# Substitutions in a nanobody modelled against a CSD domain-containing protein

The target was a CSD domain-containing protein from a marine sediment metagenome.

Target sequence: MTELDNDRTGQILWFDPRKGIGFIGRDNGEKDLFVHWSNIDMDGFKTLKPGQIVSFDLGENHRGVQAVQVKIIKDVEDSEDEESKE

Starting nanobody, numbered sequentially like the target: EVQLVESGGGLVQPGGSLRLSCTTSTSLSSFNYMGWYRQAPGKQRELVASILRETEIYYADSMKGRFTISRDNARNTVFLEMNNLTTEDTAVYYCNAVRVYSEDDYDTYWGQGTQVTVSS

All structures and effects described here were predicted rather than measured, and may not reflect real binding.

## p.Val100Ser

When p.Val100Ser was introduced into the starting design, predicted binding declined. In the binder's CDR3, Val100 had rested against target Lys19 and Ile21, whereas the serine variant could not be placed reliably. A small polar side chain was probably a poor partner for isoleucine and the hydrocarbon stem of lysine. The starting design remained the current lead.

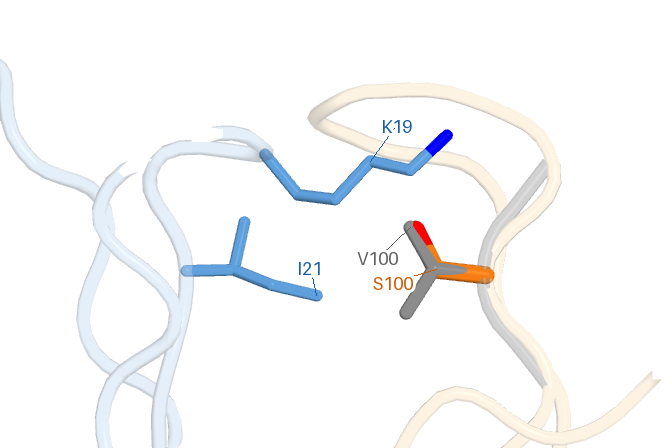
The p.Val100Ser variant laid onto the earlier pose, with the old side chain gray, the new one orange and target Lys19 and Ile21 blue. Throughout, dashed lines are the polar contacts of just the one model drawn; some don't hold up in repeat predictions, and the text doesn't count them.

## p.Glu103Met + p.Tyr106Phe

With p.Glu103Met + p.Tyr106Phe introduced, predicted affinity fell, and both were dropped. In CDR3, Glu103 had hydrogen-bonded to target His36 and Trp37, while Tyr106 lay against target Ile21, Phe23 and Phe34 and hydrogen-bonded to Arg63. Both substitutions removed hydrogen-bonding groups, but the variant's pose was uncertain and neither could be blamed alone.

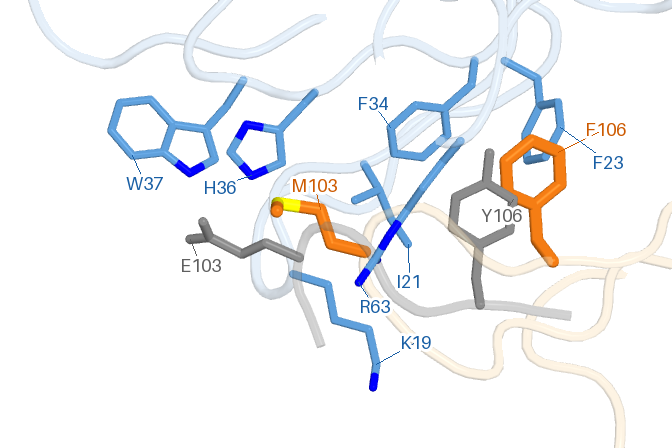
The p.Glu103Met + p.Tyr106Phe sites, with target residues including Phe23, Phe34, His36, Trp37 and Arg63.

## p.Val98Ala + p.Thr108Ser

Given p.Val98Ala + p.Thr108Ser, affinity was expected to increase, and this variant became the current lead. In CDR3, Ala98 kept valine's contact with target Trp14 and added Phe23. Thr108 had only grazed target Phe23, but Ser108 settled against it and hydrogen-bonded to Asp32.

The whole binder also shifted. Its Tyr37 gained a hydrogen bond to the backbone of target Leu13, its Glu56 formed a salt bridge with target Arg18, and its Gln44 lost a hydrogen bond to the backbone of target Asp27. The smaller pair of side chains may have allowed a closer fit.

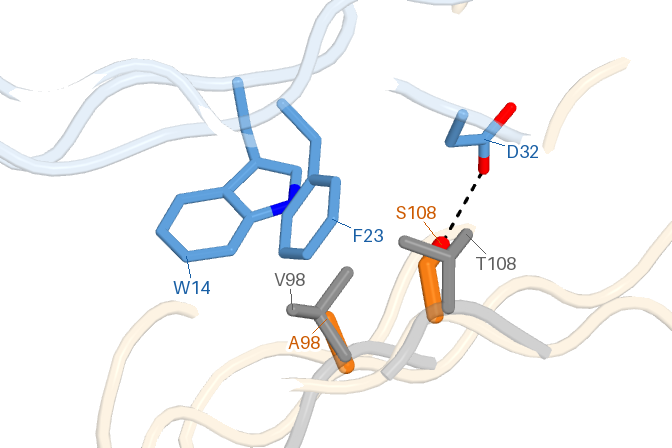
The p.Val98Ala + p.Thr108Ser sites near target Trp14, Phe23 and Asp32, with the old binder laid onto the new pose.

## p.Glu54Asp

When p.Glu54Asp entered the current lead, predicted binding declined sharply, and the substitution was discarded. Neither residue at this CDR2 position touched the target consistently, and the charge was unchanged, so the contacts did not explain the loss.

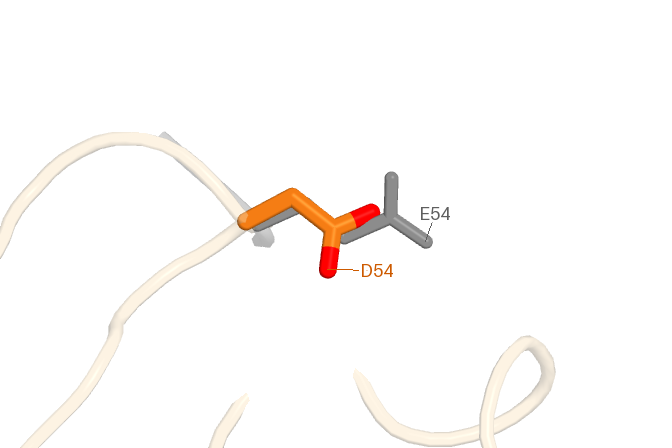
The p.Glu54Asp site, with no target residue near enough to be drawn.

## p.Glu103Trp + p.Ser108Ala

With p.Glu103Trp + p.Ser108Ala introduced, computed affinity fell steeply, and neither was kept. The binder's Glu103 had hydrogen-bonded to target His36, and its Ser108 to target Asp32. No dependable pose emerged for the variant. The missing polar groups or tryptophan's bulk could have been responsible.

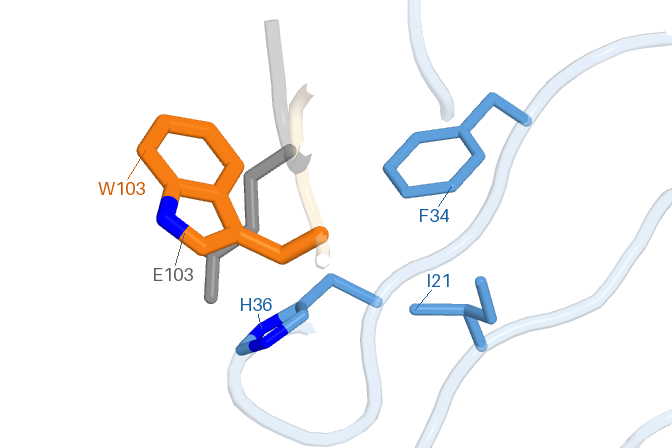
The p.Glu103Trp site, with target Ile21, Phe34 and His36.

## p.Tyr106Trp

Given p.Tyr106Trp, affinity was expected to rise, and the substitution was carried forward. The binder's Tyr106 had lain against target Phe23 and Phe34 and hydrogen-bonded to Asn61. Tryptophan gave up that bond but kept both phenylalanines and reached target Val65. Its larger ring system probably covered this hydrophobic strand surface more fully.

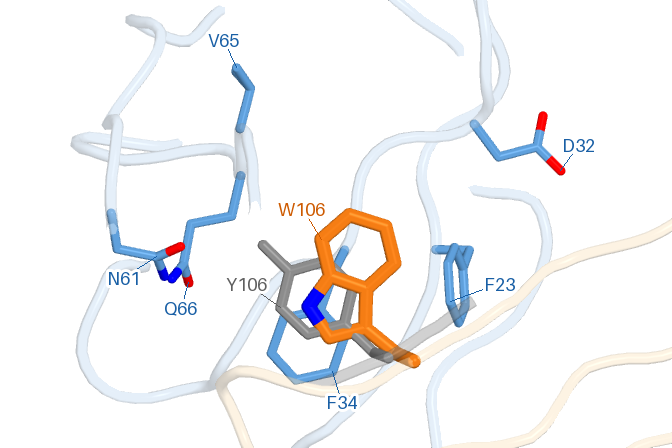
The p.Tyr106Trp site, with target residues including Phe23, Phe34, Asn61 and Val65.

## p.Arg53Asn

When p.Arg53Asn was introduced, predicted binding held about steady, and the current lead kept arginine. In CDR2, Arg53 had formed a salt bridge with target Asp16 while sitting near the like charge of target Arg18. Asparagine instead hydrogen-bonded to target Asp16 and Lys19. Those bonds and the relief of repulsion may have offset the lost salt bridge.

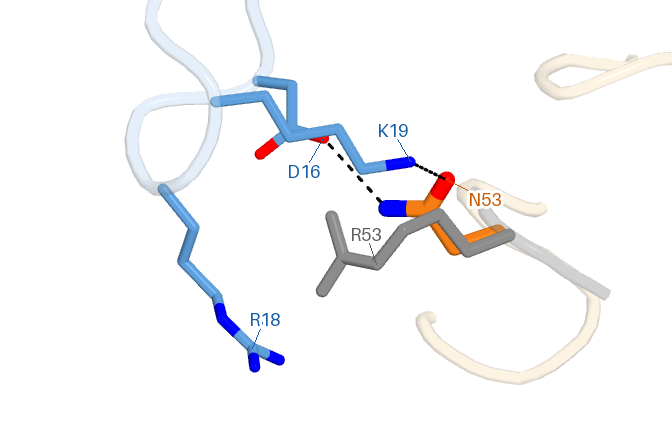
The p.Arg53Asn site, with target Asp16, Arg18 and Lys19.

## p.Leu28Ile + p.Trp106Tyr

With p.Leu28Ile + p.Trp106Tyr introduced, modelled affinity fell, and the pair was set aside. Position 28 in CDR1 made no lasting target contact with either residue. The restored Tyr106 hydrogen-bonded to target Asn61 and the backbone of Val65, but lost tryptophan's packing against Val65. This agreed with the earlier preference for tryptophan, although Ile28 may have contributed.

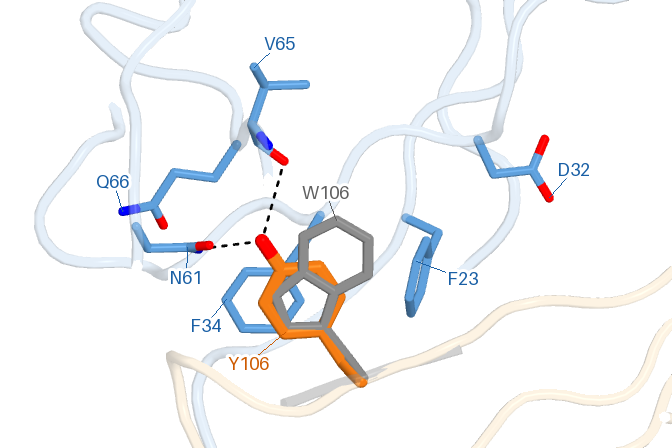
The p.Trp106Tyr site, with target residues including Phe23, Phe34, Asn61 and Val65.

## p.Trp106Ile

Given p.Trp106Ile, affinity was expected to decrease greatly, so tryptophan stayed. Isoleucine still touched target Phe23 and Phe34, and its backbone hydrogen-bonded to Arg63, but it missed Val65. The binder's Ala98 also lost target Phe23, and its Val100 lost target Phe34. Hydrophobicity alone seemed insufficient at position 106, where a broad aromatic face may also have supported neighbouring contacts.

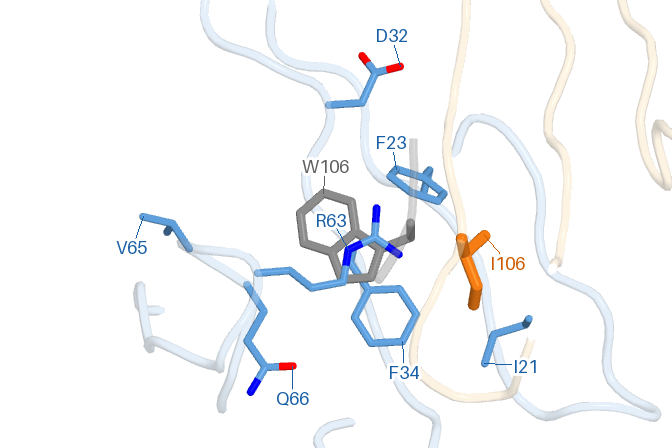
The p.Trp106Ile site, with target residues including Phe23, Phe34, Arg63 and Val65.

## p.Asn32Tyr

When p.Asn32Tyr was introduced, predicted binding improved, giving a new current lead. In CDR1, Asn32 had made no consistent target contact. Tyrosine reached target Trp14, Asp16 and Ile21 and hydrogen-bonded to Asp16. It plausibly suited this mixed patch by offering a ring to the hydrophobic residues and a hydroxyl to the carboxylate.

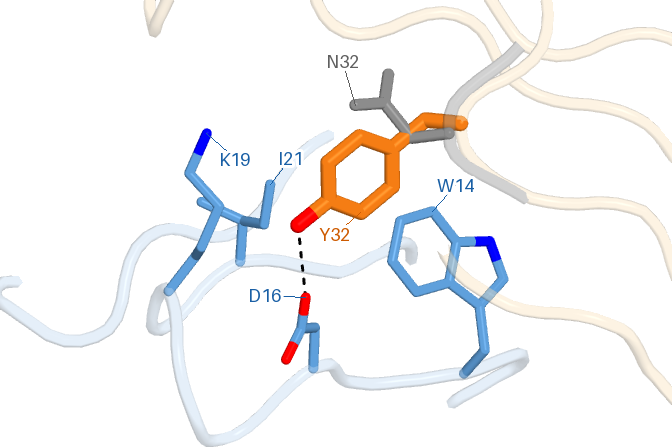
The p.Asn32Tyr site, with target Trp14, Asp16, Lys19 and Ile21.

## p.Leu52Ser

With p.Leu52Ser introduced, predicted affinity fell sharply, and leucine was retained. In CDR2, Leu52 had leaned on target Trp14 and Asp16, while serine held neither contact. The binder's Arg53 also lost its salt bridge to target Asp16, suggesting that leucine's bulk helped seat this part of the loop.

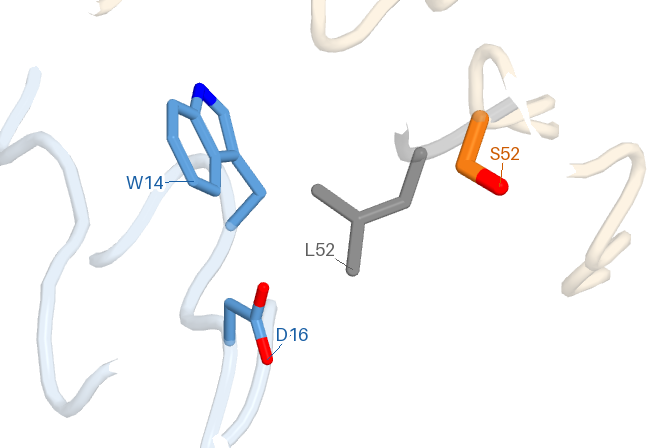
The p.Leu52Ser site, with target Trp14 and Asp16.

## p.Tyr33Asp + p.Asp107Ala

Given p.Tyr33Asp + p.Asp107Ala, affinity was expected to drop steeply, and the current lead stood. In CDR1, Asp33 touched target Trp14 as tyrosine had. In CDR3, position 107 only brushed target Phe23 before and after. The contacts revealed little, although placing a carboxylate against tryptophan's ring may have been costly.

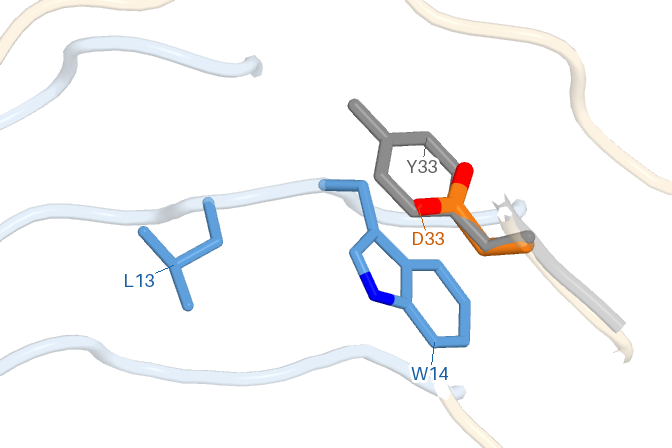
The p.Tyr33Asp site, with target Leu13 and Trp14.

## p.Glu56Tyr + p.Ala98Phe

When p.Glu56Tyr + p.Ala98Phe were introduced, modelled binding declined, and neither was adopted. In CDR2, Tyr56 replaced the salt bridge to target Arg18 with packing and a hydrogen bond. The binder's Phe98 added target Leu13 and Asp32 to alanine's contacts. However, its Ser108 lost target Phe23, and its Val100 traded target Ile21 for Trp14. Crowding or the missing salt bridge may have outweighed the added contacts.

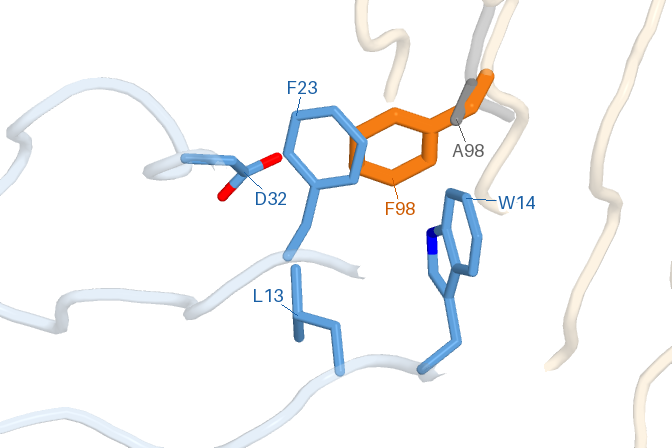
The p.Ala98Phe site, with target Leu13, Trp14, Phe23 and Asp32.

## p.Tyr33Asn + p.Asp104Asn

With p.Tyr33Asn + p.Asp104Asn introduced, computed affinity fell, and both were discarded. The binder's Asn33 still touched target Trp14, while position 104 in CDR3 moved from target Arg63 to His62. A small polar residue may have covered Trp14 poorly, or removing a negative charge near Arg63 may have mattered.

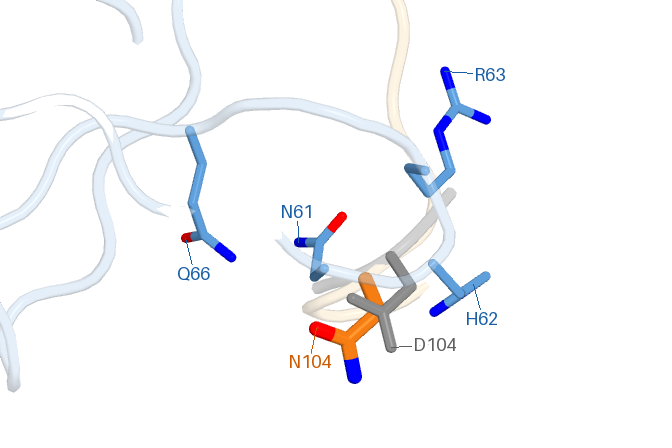
The p.Asp104Asn site, with target Asn61, His62, Arg63 and Gln66.

## p.Tyr33Leu + p.Ser108Arg

Given p.Tyr33Leu + p.Ser108Arg, affinity was expected to decrease greatly, and the current lead was unchanged. The binder's Tyr33 had contacted target Trp14, and its Ser108 had fitted against target Phe23 and Asp32. The variant could not be positioned with confidence. Although arginine can pair with aspartate, it may have been too large here, and an effect of Leu33 could not be excluded.

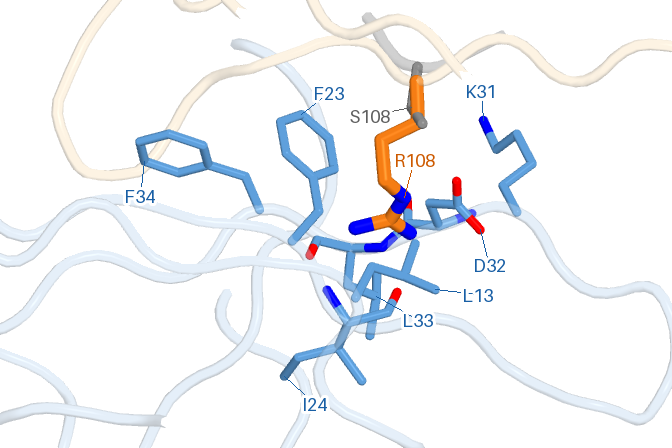
The p.Ser108Arg site, with the variant laid onto the earlier pose near target residues including Phe23, Asp32 and Phe34.

## p.Leu52Arg

When p.Leu52Arg was introduced, predicted binding declined, so leucine again stayed. The binder's Arg52 formed a salt bridge with target Asp16, but its neighbour Arg53 lost the equivalent bridge, and leucine's contact with target Trp14 disappeared. Together with the serine variant, this suggested that position 52 served best by packing against Trp14.

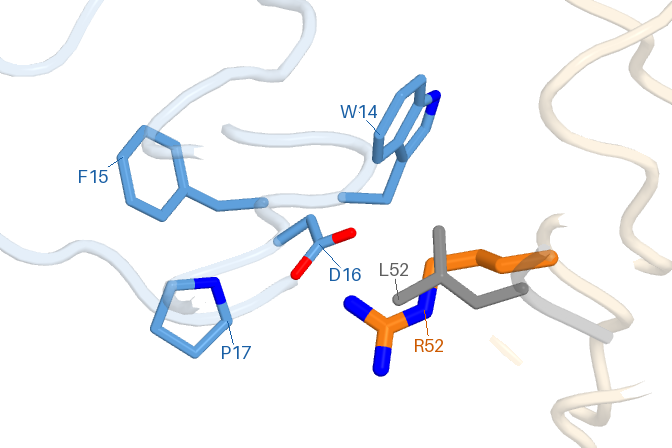
The p.Leu52Arg site, with target Trp14, Phe15, Asp16 and Pro17.

## p.Tyr33Met + p.Asp104Trp

With p.Tyr33Met + p.Asp104Trp introduced, predicted affinity rose, and both passed into the current lead. The binder's Met33 preserved the contact with target Trp14. Its Asp104 had touched only target Arg63, whereas Trp104 spread across Asn61, Arg63, Gly64, Val65 and Gln66. Nearby, the binder's Glu103 switched its hydrogen bond from target His36 to Gln66, and its Val100 gained target Phe23. Tryptophan's broad coverage was a plausible source of the gain, but neither substitution was tested alone.

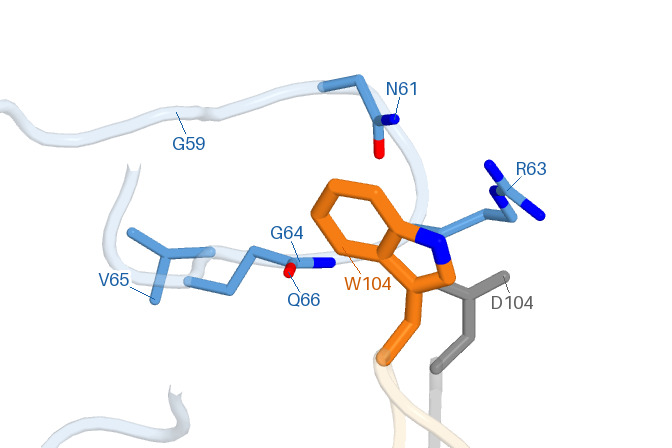
The p.Asp104Trp site, with target residues including Asn61, Arg63, Gly64, Val65 and Gln66.

## p.Tyr58Asp

Given p.Tyr58Asp, affinity was expected to stay about the same, and the current lead kept tyrosine. In CDR2, Tyr58 had rested on target Pro50, whereas aspartate found no regular partner. The binder's Val100 meanwhile gained target Phe34. The proline contact was either minor or compensated for.

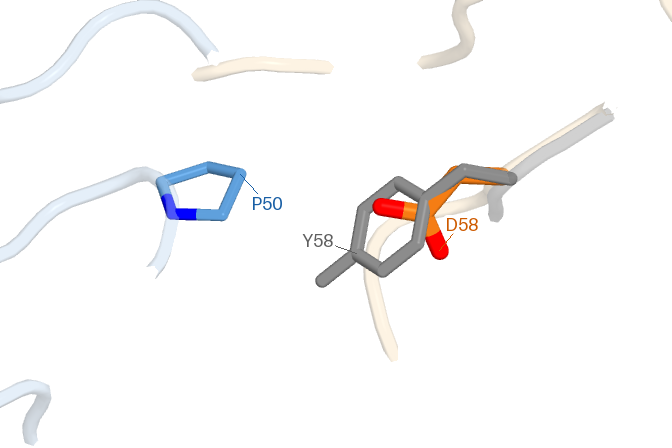
The p.Tyr58Asp site, with target Pro50.

## The final design

The best design carried p.Asn32Tyr + p.Tyr33Met + p.Val98Ala + p.Asp104Trp + p.Tyr106Trp + p.Thr108Ser. It was predicted to bind far better than the starting nanobody, and its interface was modelled with confidence.

Final sequence: EVQLVESGGGLVQPGGSLRLSCTTSTSLSSFYMMGWYRQAPGKQRELVASILRETEIYYADSMKGRFTISRDNARNTVFLEMNNLTTEDTAVYYCNAARVYSEWDWDSYWGQGTQVTVSS

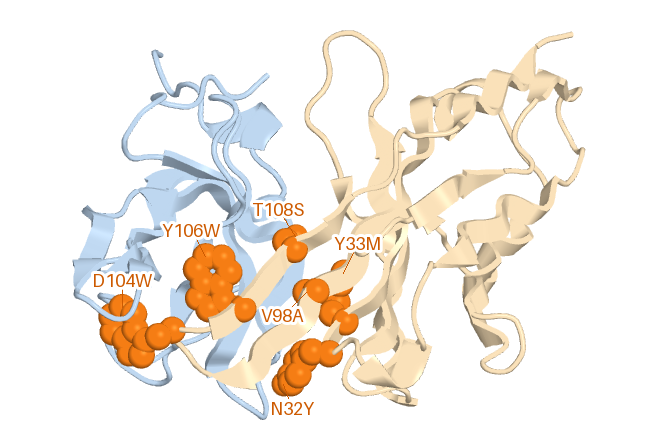
The whole final complex, with the target pale blue, the binder pale orange and side chains that differ from the start shown as orange spheres.

## What this target wants from a binder

The predictions favored covering the target's hydrophobic strand residues, especially Trp14, Ile21, Phe23, Phe34 and Val65. Binder position 106 did best with tryptophan, ahead of tyrosine and far ahead of isoleucine. Position 32 benefited from tyrosine, which combined packing with a hydrogen bond to target Asp16. Leucine at 52 and valine at 100 supplied further nonpolar contact.

Other preferences rested on paired substitutions and were less certain. They favored small residues against target Phe23, namely alanine at binder position 98 and serine at 108, the latter also hydrogen-bonding to target Asp32. They also favored methionine at 33 against target Trp14, together with tryptophan at 104 along target Asn61 to Gln66. Binder positions 53 and 58 each tolerated the alternative tried.

The models argued against serine at binder positions 52 and 100, arginine at 52 and, for unexplained reasons, aspartate at 54. More tentatively, they disfavored bulk at 98 or 108, small polar residues at 33, and replacing Glu103 with a hydrophobic residue. Overall, they favored large rings where the target left room, and polar contacts that did not sacrifice existing packing.